The starting design was a 92-residue minibinder that lay with its second and third helices against 4-oxalocrotonate tautomerase from Fulvimarina manganoxydans. All structures and binding outcomes described here came from a prediction model, not from experiment.

Target sequence: MPFIHVRYSGESLSVKAIEALRSTILDEMASTMHKVRDLTSVLIERVEGADWTVGGTIRMSAAHVEAIVTAGTNSEAEKAAFIAAVYGRLAELFGPNLSEATYVVVREVPSVSWGYGGRTQEARRLERDGAKA

Starting design: HGLKLSKEEVREIIEEQIEEFEEYEEEIEEELKKKGSDSLKRLLRSVRFHKELLEEMLEDVDDGEVDEDNEEQLRLEGRMLRRVREYLEKIR

Computed backbone of the complex, before any changes:
């Protein structure tokens, strides 16, 4: 059920590098964040022509990751582990040109405020809990 | 448009790049013995990761046909080797 958006600039990543990044995100969402793999949506895009700076300096390589999850479904430790693992993969892919000021964000959204297939996460939770009753 | 390199040429370049990453891996390991550095530790992981990607590509090329994605990956790995060299020269 999570949505993860990766934006990066600079050199293109090869097909294999994109696959490695996608696999890390999928695996960490499943194993660390306990999300359903088949419902995990990942968008990886290269941003061309971006004026992307860190500390006022244009970066040869830059990346930003935002992951949307339902609030209250992950511990602080789980989020910290996800952030570290995704940043570690980015650092491996981009090498020494990636700034340490590269942000991986976990955005927690109330279950009533987002959803998929035209239904809120809360409505889907109630349906699952009702079926178990 | 078509490929510029034969399968054998691609294979030879992959092997050369793997050897270059191995040489940098050894150099970084020696530098870490002299002076521990978080930047050198991250560089070592990056070098090992890119060597692994090339090893996977070598298996894919041996099992199948070369395509334009293979040639592009070789170009990008060549640039990564240059970045590693430049970094190591800077901290000399």

The binder covered two neighbouring stretches of the target, E11 to A20 and R89 to N97, each part helix and part loop. Binder helix 2 ran from target P96 past E92 and L93 to K16, which formed a salt bridge with binder D60. Helix 3 ran back from target V15 along the loop to E11, then reached F94 to N97. Each step edited the reference, meaning the best design up to that point.

The first step was F49H. Binder F49, on helix 2, had packed against target A20, R89, E92 and L93. Against the reference, the variant was predicted to bind far more weakly. The model could not place it on the target with confidence. Alanine, leucine and the carbon stems of charged side chains make a largely nonpolar surface, which probably gave the polar histidine ring little in return for shedding its water.

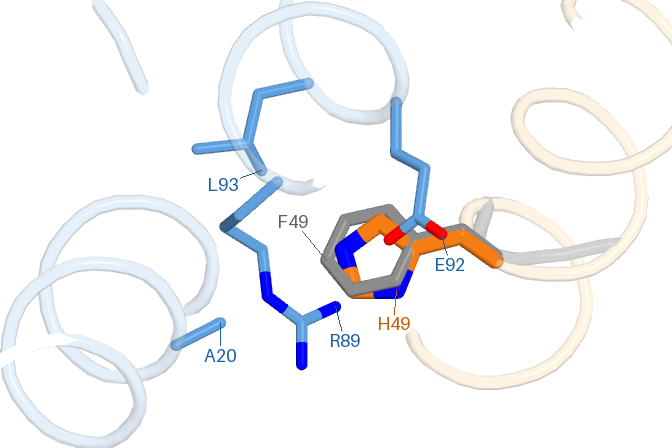
F49H laid onto the reference pose near target A20, R89, E92 and L93, with the old side chain gray, the new one orange and target residues blue. In every panel, a dashed line is a polar contact in that particular model; the text follows the consensus of the predictions, so the two can differ.

Next came S46Y+Y87F. Binder S46 had rested on target E92 and hydrogen-bonded to its backbone, while Y87 on helix 3 had packed against target P96. For this pair, the model expected binding to fall sharply. No reliable complex emerged. Tyrosine may have been too bulky for the serine's place, or the hydroxyl at 87 may have mattered, but the two effects could not be separated.

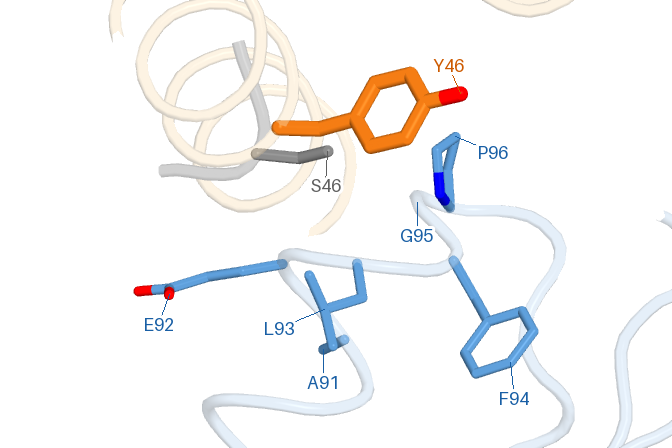
S46Y beside target residues A91 through P96.

L76V shortened a helix 3 side chain that had lain along target S12, L13 and S14. Were the binder to take on this edit, the predicted result would be about the same binding. Valine only grazed target S12, which suggested that the leucine's packing on this loop had contributed little. The reference kept L76.

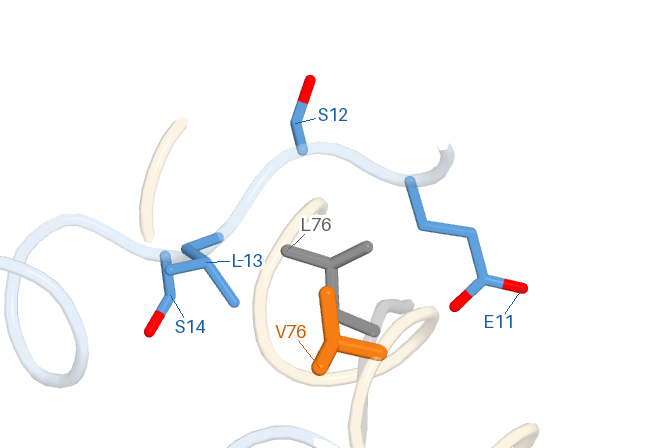
L76V against the target loop from E11 to S14.

F49L replaced the ring that sat on target A20, R89, E92 and L93. Its predicted affinity was much improved over the reference. Leucine gave up A20 but held the rest of that patch. Binder R45 gained a salt bridge with target E92, L53 reached target A17 and E56 met target K16, although L76 lost target L13. A smaller side chain that was still hydrophobic probably let helix 2 settle more closely. F49L was carried forward.

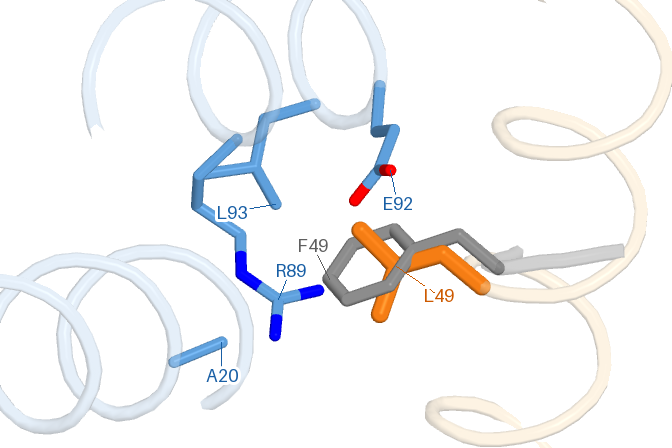
F49L with target A20, R89, E92 and L93.

M57I changed a helix 2 residue that had only brushed target K16. In this binder, the edit greatly reduced predicted binding. Isoleucine packed against K16, binder L76 regained target L13 and R83 hydrogen-bonded to the backbone of target F94, while Q73 lost K16. These contacts did not account for so large a drop. Methionine's flexible, unbranched chain may simply have fitted the binder's own helical packing better.

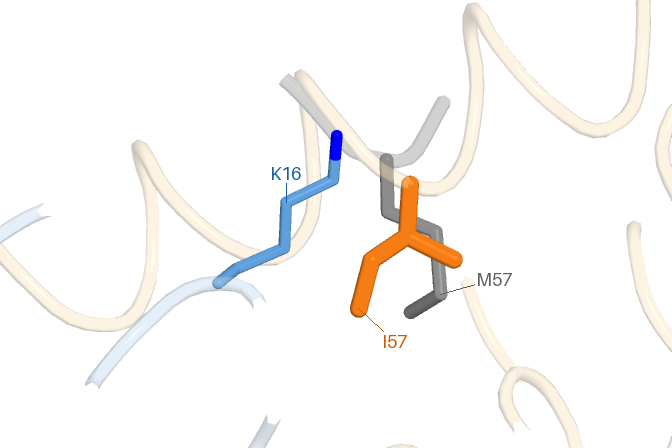
M57I next to target K16.

L53W enlarged a helix 2 residue that had touched target K16 and A17. Compared with the reference, this variant was predicted to bind much more weakly. Tryptophan extended to target L93, and binder E56 formed a salt bridge with K16, but L49 came away from target R89, E92 and L93. The large ring seemed to make its contacts at the expense of its neighbour one turn away.

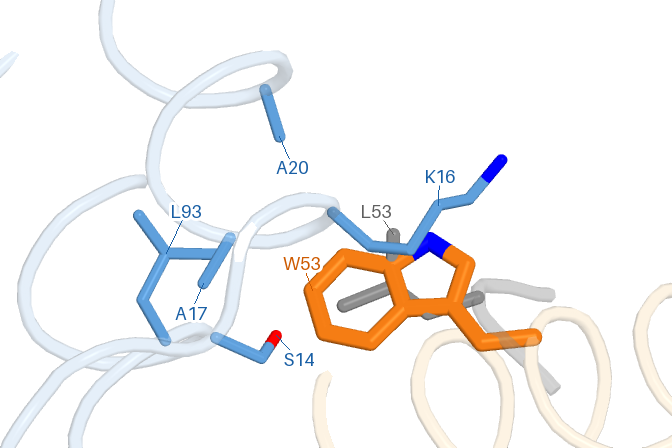
L53W among target S14, K16, A17, A20 and L93.

L53F put a smaller aromatic in place of the same leucine on target K16 and A17. For this edit, the model expected binding to fall. Phenylalanine added target A20 and L93, and the salt bridge from binder E56 to K16 appeared again, while L49 lost only target R89. Both the drop and the disturbance were milder than with tryptophan, consistent with bulk at 53 crowding L49 off its patch. L53 stayed.

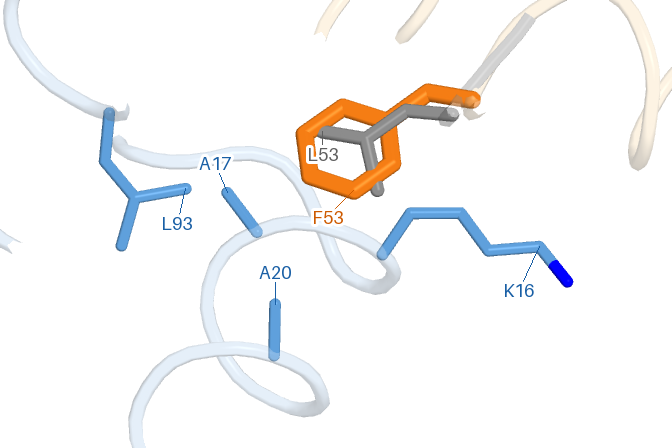
L53F with target K16, A17, A20 and L93.

L43M+L49A altered two helix 2 leucines, L43 on target P96 and L49 on target R89, E92 and L93. Were the binder to take on both, a large loss of binding would be expected. The model found no dependable arrangement for the complex. Alanine was plausibly too short to cover the patch beneath position 49, though L43M was not tried alone and may have shared the blame.

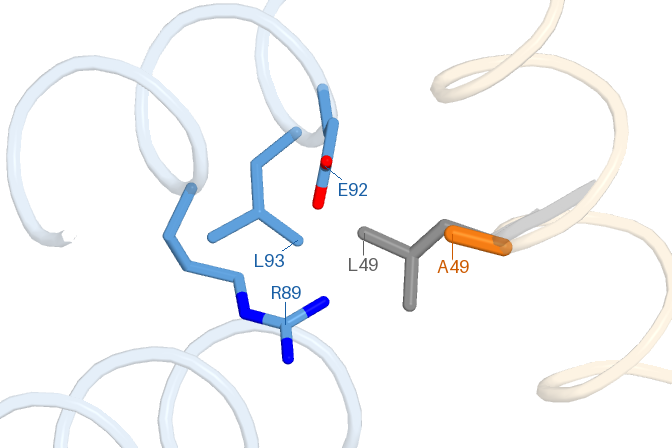
L49A laid onto the reference pose beside target R89, E92 and L93.

R42W changed a helix 2 residue that had made no lasting contact with the target. Predicted affinity remained about level with the reference. Tryptophan lay against target G88 and A91, while binder E56 lost target K16. Extra packing at this edge of the site apparently brought no net gain, and the edit was not kept.

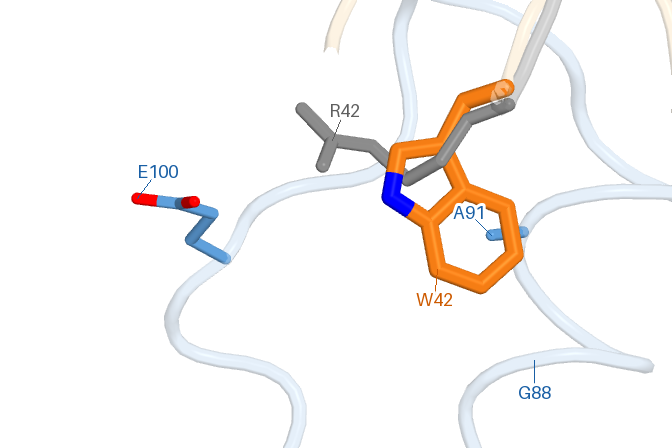
R42W near target G88, A91 and E100.

R83K swapped one positive residue for another on helix 3, where arginine had formed a salt bridge with target E11 and packed on P96 and N97. In this binder, the edit boosted predicted binding. Lysine kept E11 and P96, let go of N97 and hydrogen-bonded to the backbone of target F94. Its compact amino group probably fitted between the acid and the backbone carbonyl better than arginine's broad tip. R83K joined F49L in the reference.

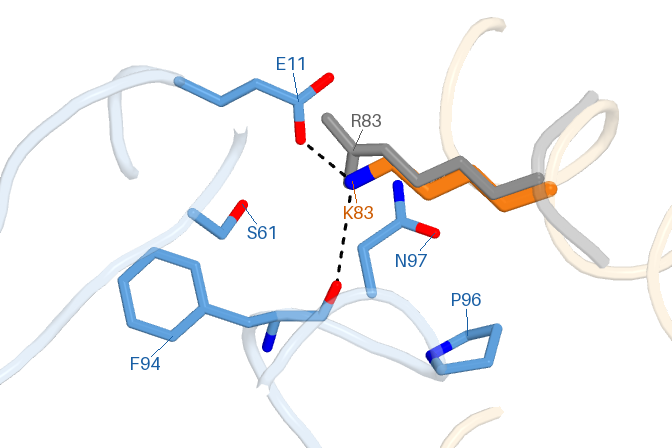
R83K with target E11, S61, F94, P96 and N97.

K83H then replaced that lysine, which linked target E11, F94 and P96. Set against the reference, the variant was predicted to bind more weakly. Histidine stayed on P96 and hydrogen-bonded to target E11 and N97, but both the salt bridge and the bond to F94 were gone. A new salt bridge between binder R42 and target E100 did not compensate. The position appeared to need reach and a full positive charge, which the short, mostly neutral histidine lacked.

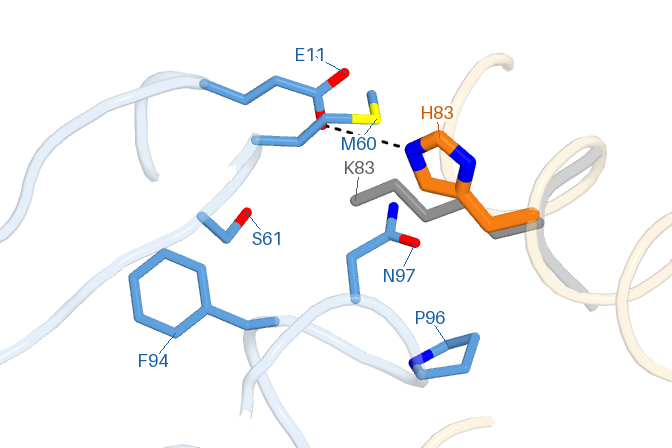
K83H with target E11, M60, S61, F94, P96 and N97.

L49F restored the original ring where leucine had packed on target R89, E92 and L93. For this reversal, the model expected binding to fall steeply. Phenylalanine reached target A20 again, but binder R45 lost its salt bridge with target E92, H50 lost its packing on L93, and K83 lost its bond to the F94 backbone. This supported the idea that the ring touched more of the target itself while holding other binder residues away.

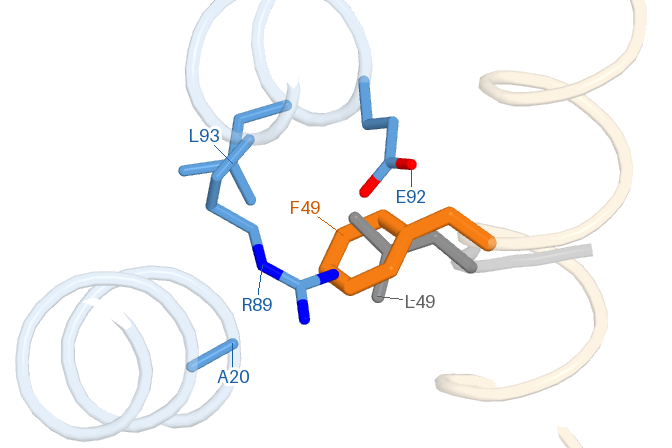
L49F against target A20, R89, E92 and L93.

M57F returned to the methionine that skimmed target K16. Were the binder to take on this edit, the modelled result would be a loss of binding. Phenylalanine made no closer contact with K16, and binder D69 slipped off target V15. As with isoleucine, the contacts explained little, and a stiffer side chain may have disturbed how the binder's helices sat together. M57 was retained.

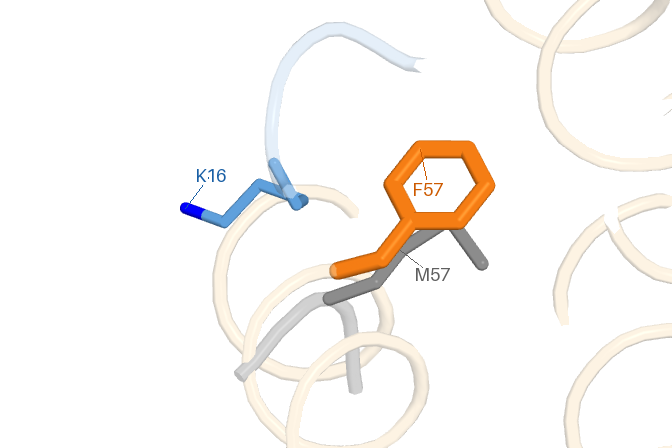
M57F next to target K16.

M80Q made a helix 3 residue polar where it had packed on target F94 and G95. Predicted affinity was diminished relative to the reference. Glutamine made only glancing contact with target E11, L93, F94 and G95, and the salt bridge from binder R42 to target E100 again appeared without rescuing the variant. Since the two side chains are similar in length, the likely cost was the loss of methionine's nonpolar surface.

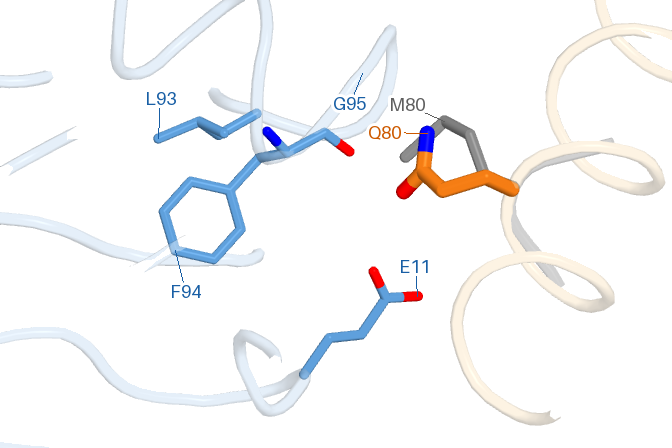
M80Q with target E11, L93, F94 and G95.

S46L+L76Y edited both helices. Binder S46 had touched target E92 and bonded to its backbone, and L76 had rested on target S12 and S14. In this binder, the pair raised predicted binding. L46 packed on target E92 and G95, while Y76 lay across target L13, S14 and A17 and hydrogen-bonded to the L93 backbone. Binder Q73 gained a hydrogen bond to target S14, and R79 one to the S12 backbone. In exchange, H50 lost its hold on target L93 and R45 its packing on E92. Tyrosine spanning both stretches of the target and leucine adding nonpolar cover were each plausible causes, but neither was tested alone. Both edits were carried forward.

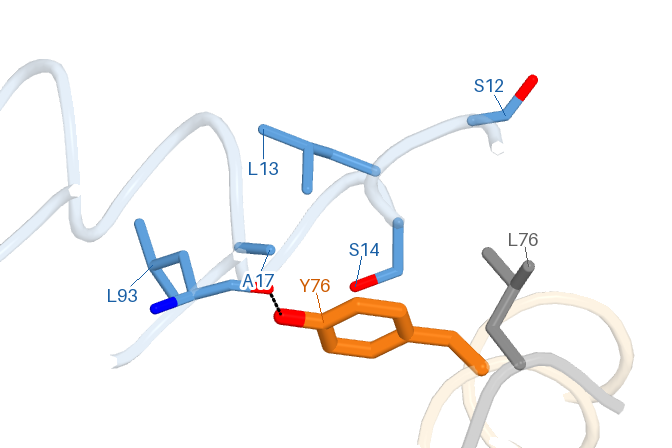
L76Y with target S12, L13, S14, A17 and L93.

L46E+Y76F changed the leucine on target E92 and G95, together with the tyrosine that covered target L13, S14 and A17 and bonded to the L93 backbone. Versus the reference, the variant was predicted to bind far more weakly. Its position on the target was too uncertain to read contacts from. Glutamate would have put a negative charge beside target E92, and phenylalanine lacked the hydroxyl for the backbone bond, so either edit or both could have been responsible.

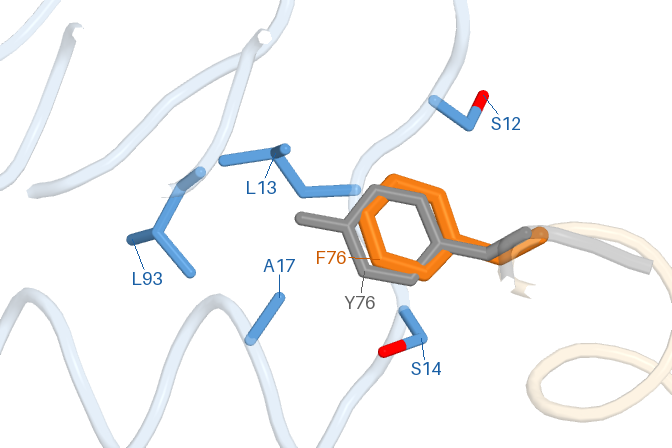
Y76F with target S12, L13, S14, A17 and L93.

The best design overall carried S46L+F49L+L76Y+R83K. It was predicted to bind far better than the starting design, and its interface was modelled with confidence.

Final design: HGLKLSKEEVREIIEEQIEEFEEYEEEIEEELKKKGSDSLKRLLRLVRLHKELLEEMLEDVDDGEVDEDNEEQLRYEGRMLRKVREYLEKIR

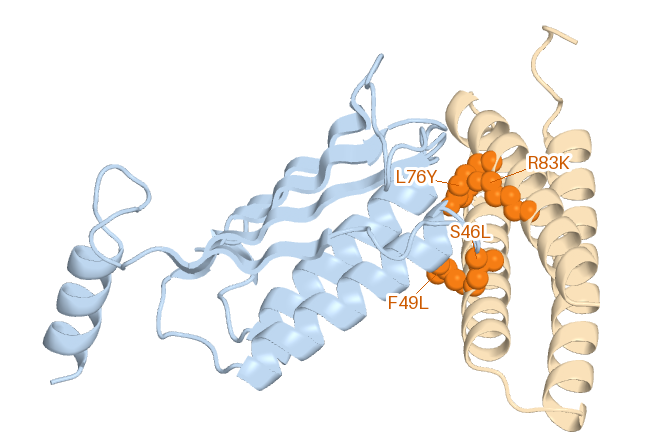
The whole final complex, with the target pale blue, the binder pale orange and the side chains that differ from the start as orange spheres.

On this target, the predictions favored medium-sized hydrophobic side chains along binder helix 2. The clearest case was leucine at 49, over target R89, E92 and L93, with leucine also preferred to aromatics at 53. On helix 3 they favored methionine at 80 against target F94 and G95, and lysine at 83 between target E11 and the F94 backbone. Leucine at 46 and tyrosine at 76 were supported only as a pair. Around these positions, the best design held salt bridges from binder R45 to target E92, D60 to K16 and R79 to E11, with binder L43 and Y87 on target P96.

The predictions disfavored rings at binder positions 49 and 53, histidine at 83, glutamine at 80, and isoleucine or phenylalanine in place of M57. Tyrosine or glutamate at 46 and alanine at 49 were also suspect, though each appeared only alongside another edit. A side chain that touched more of the target often brought no predicted gain, and the favored residues tended to be those that let their neighbours stay in contact too.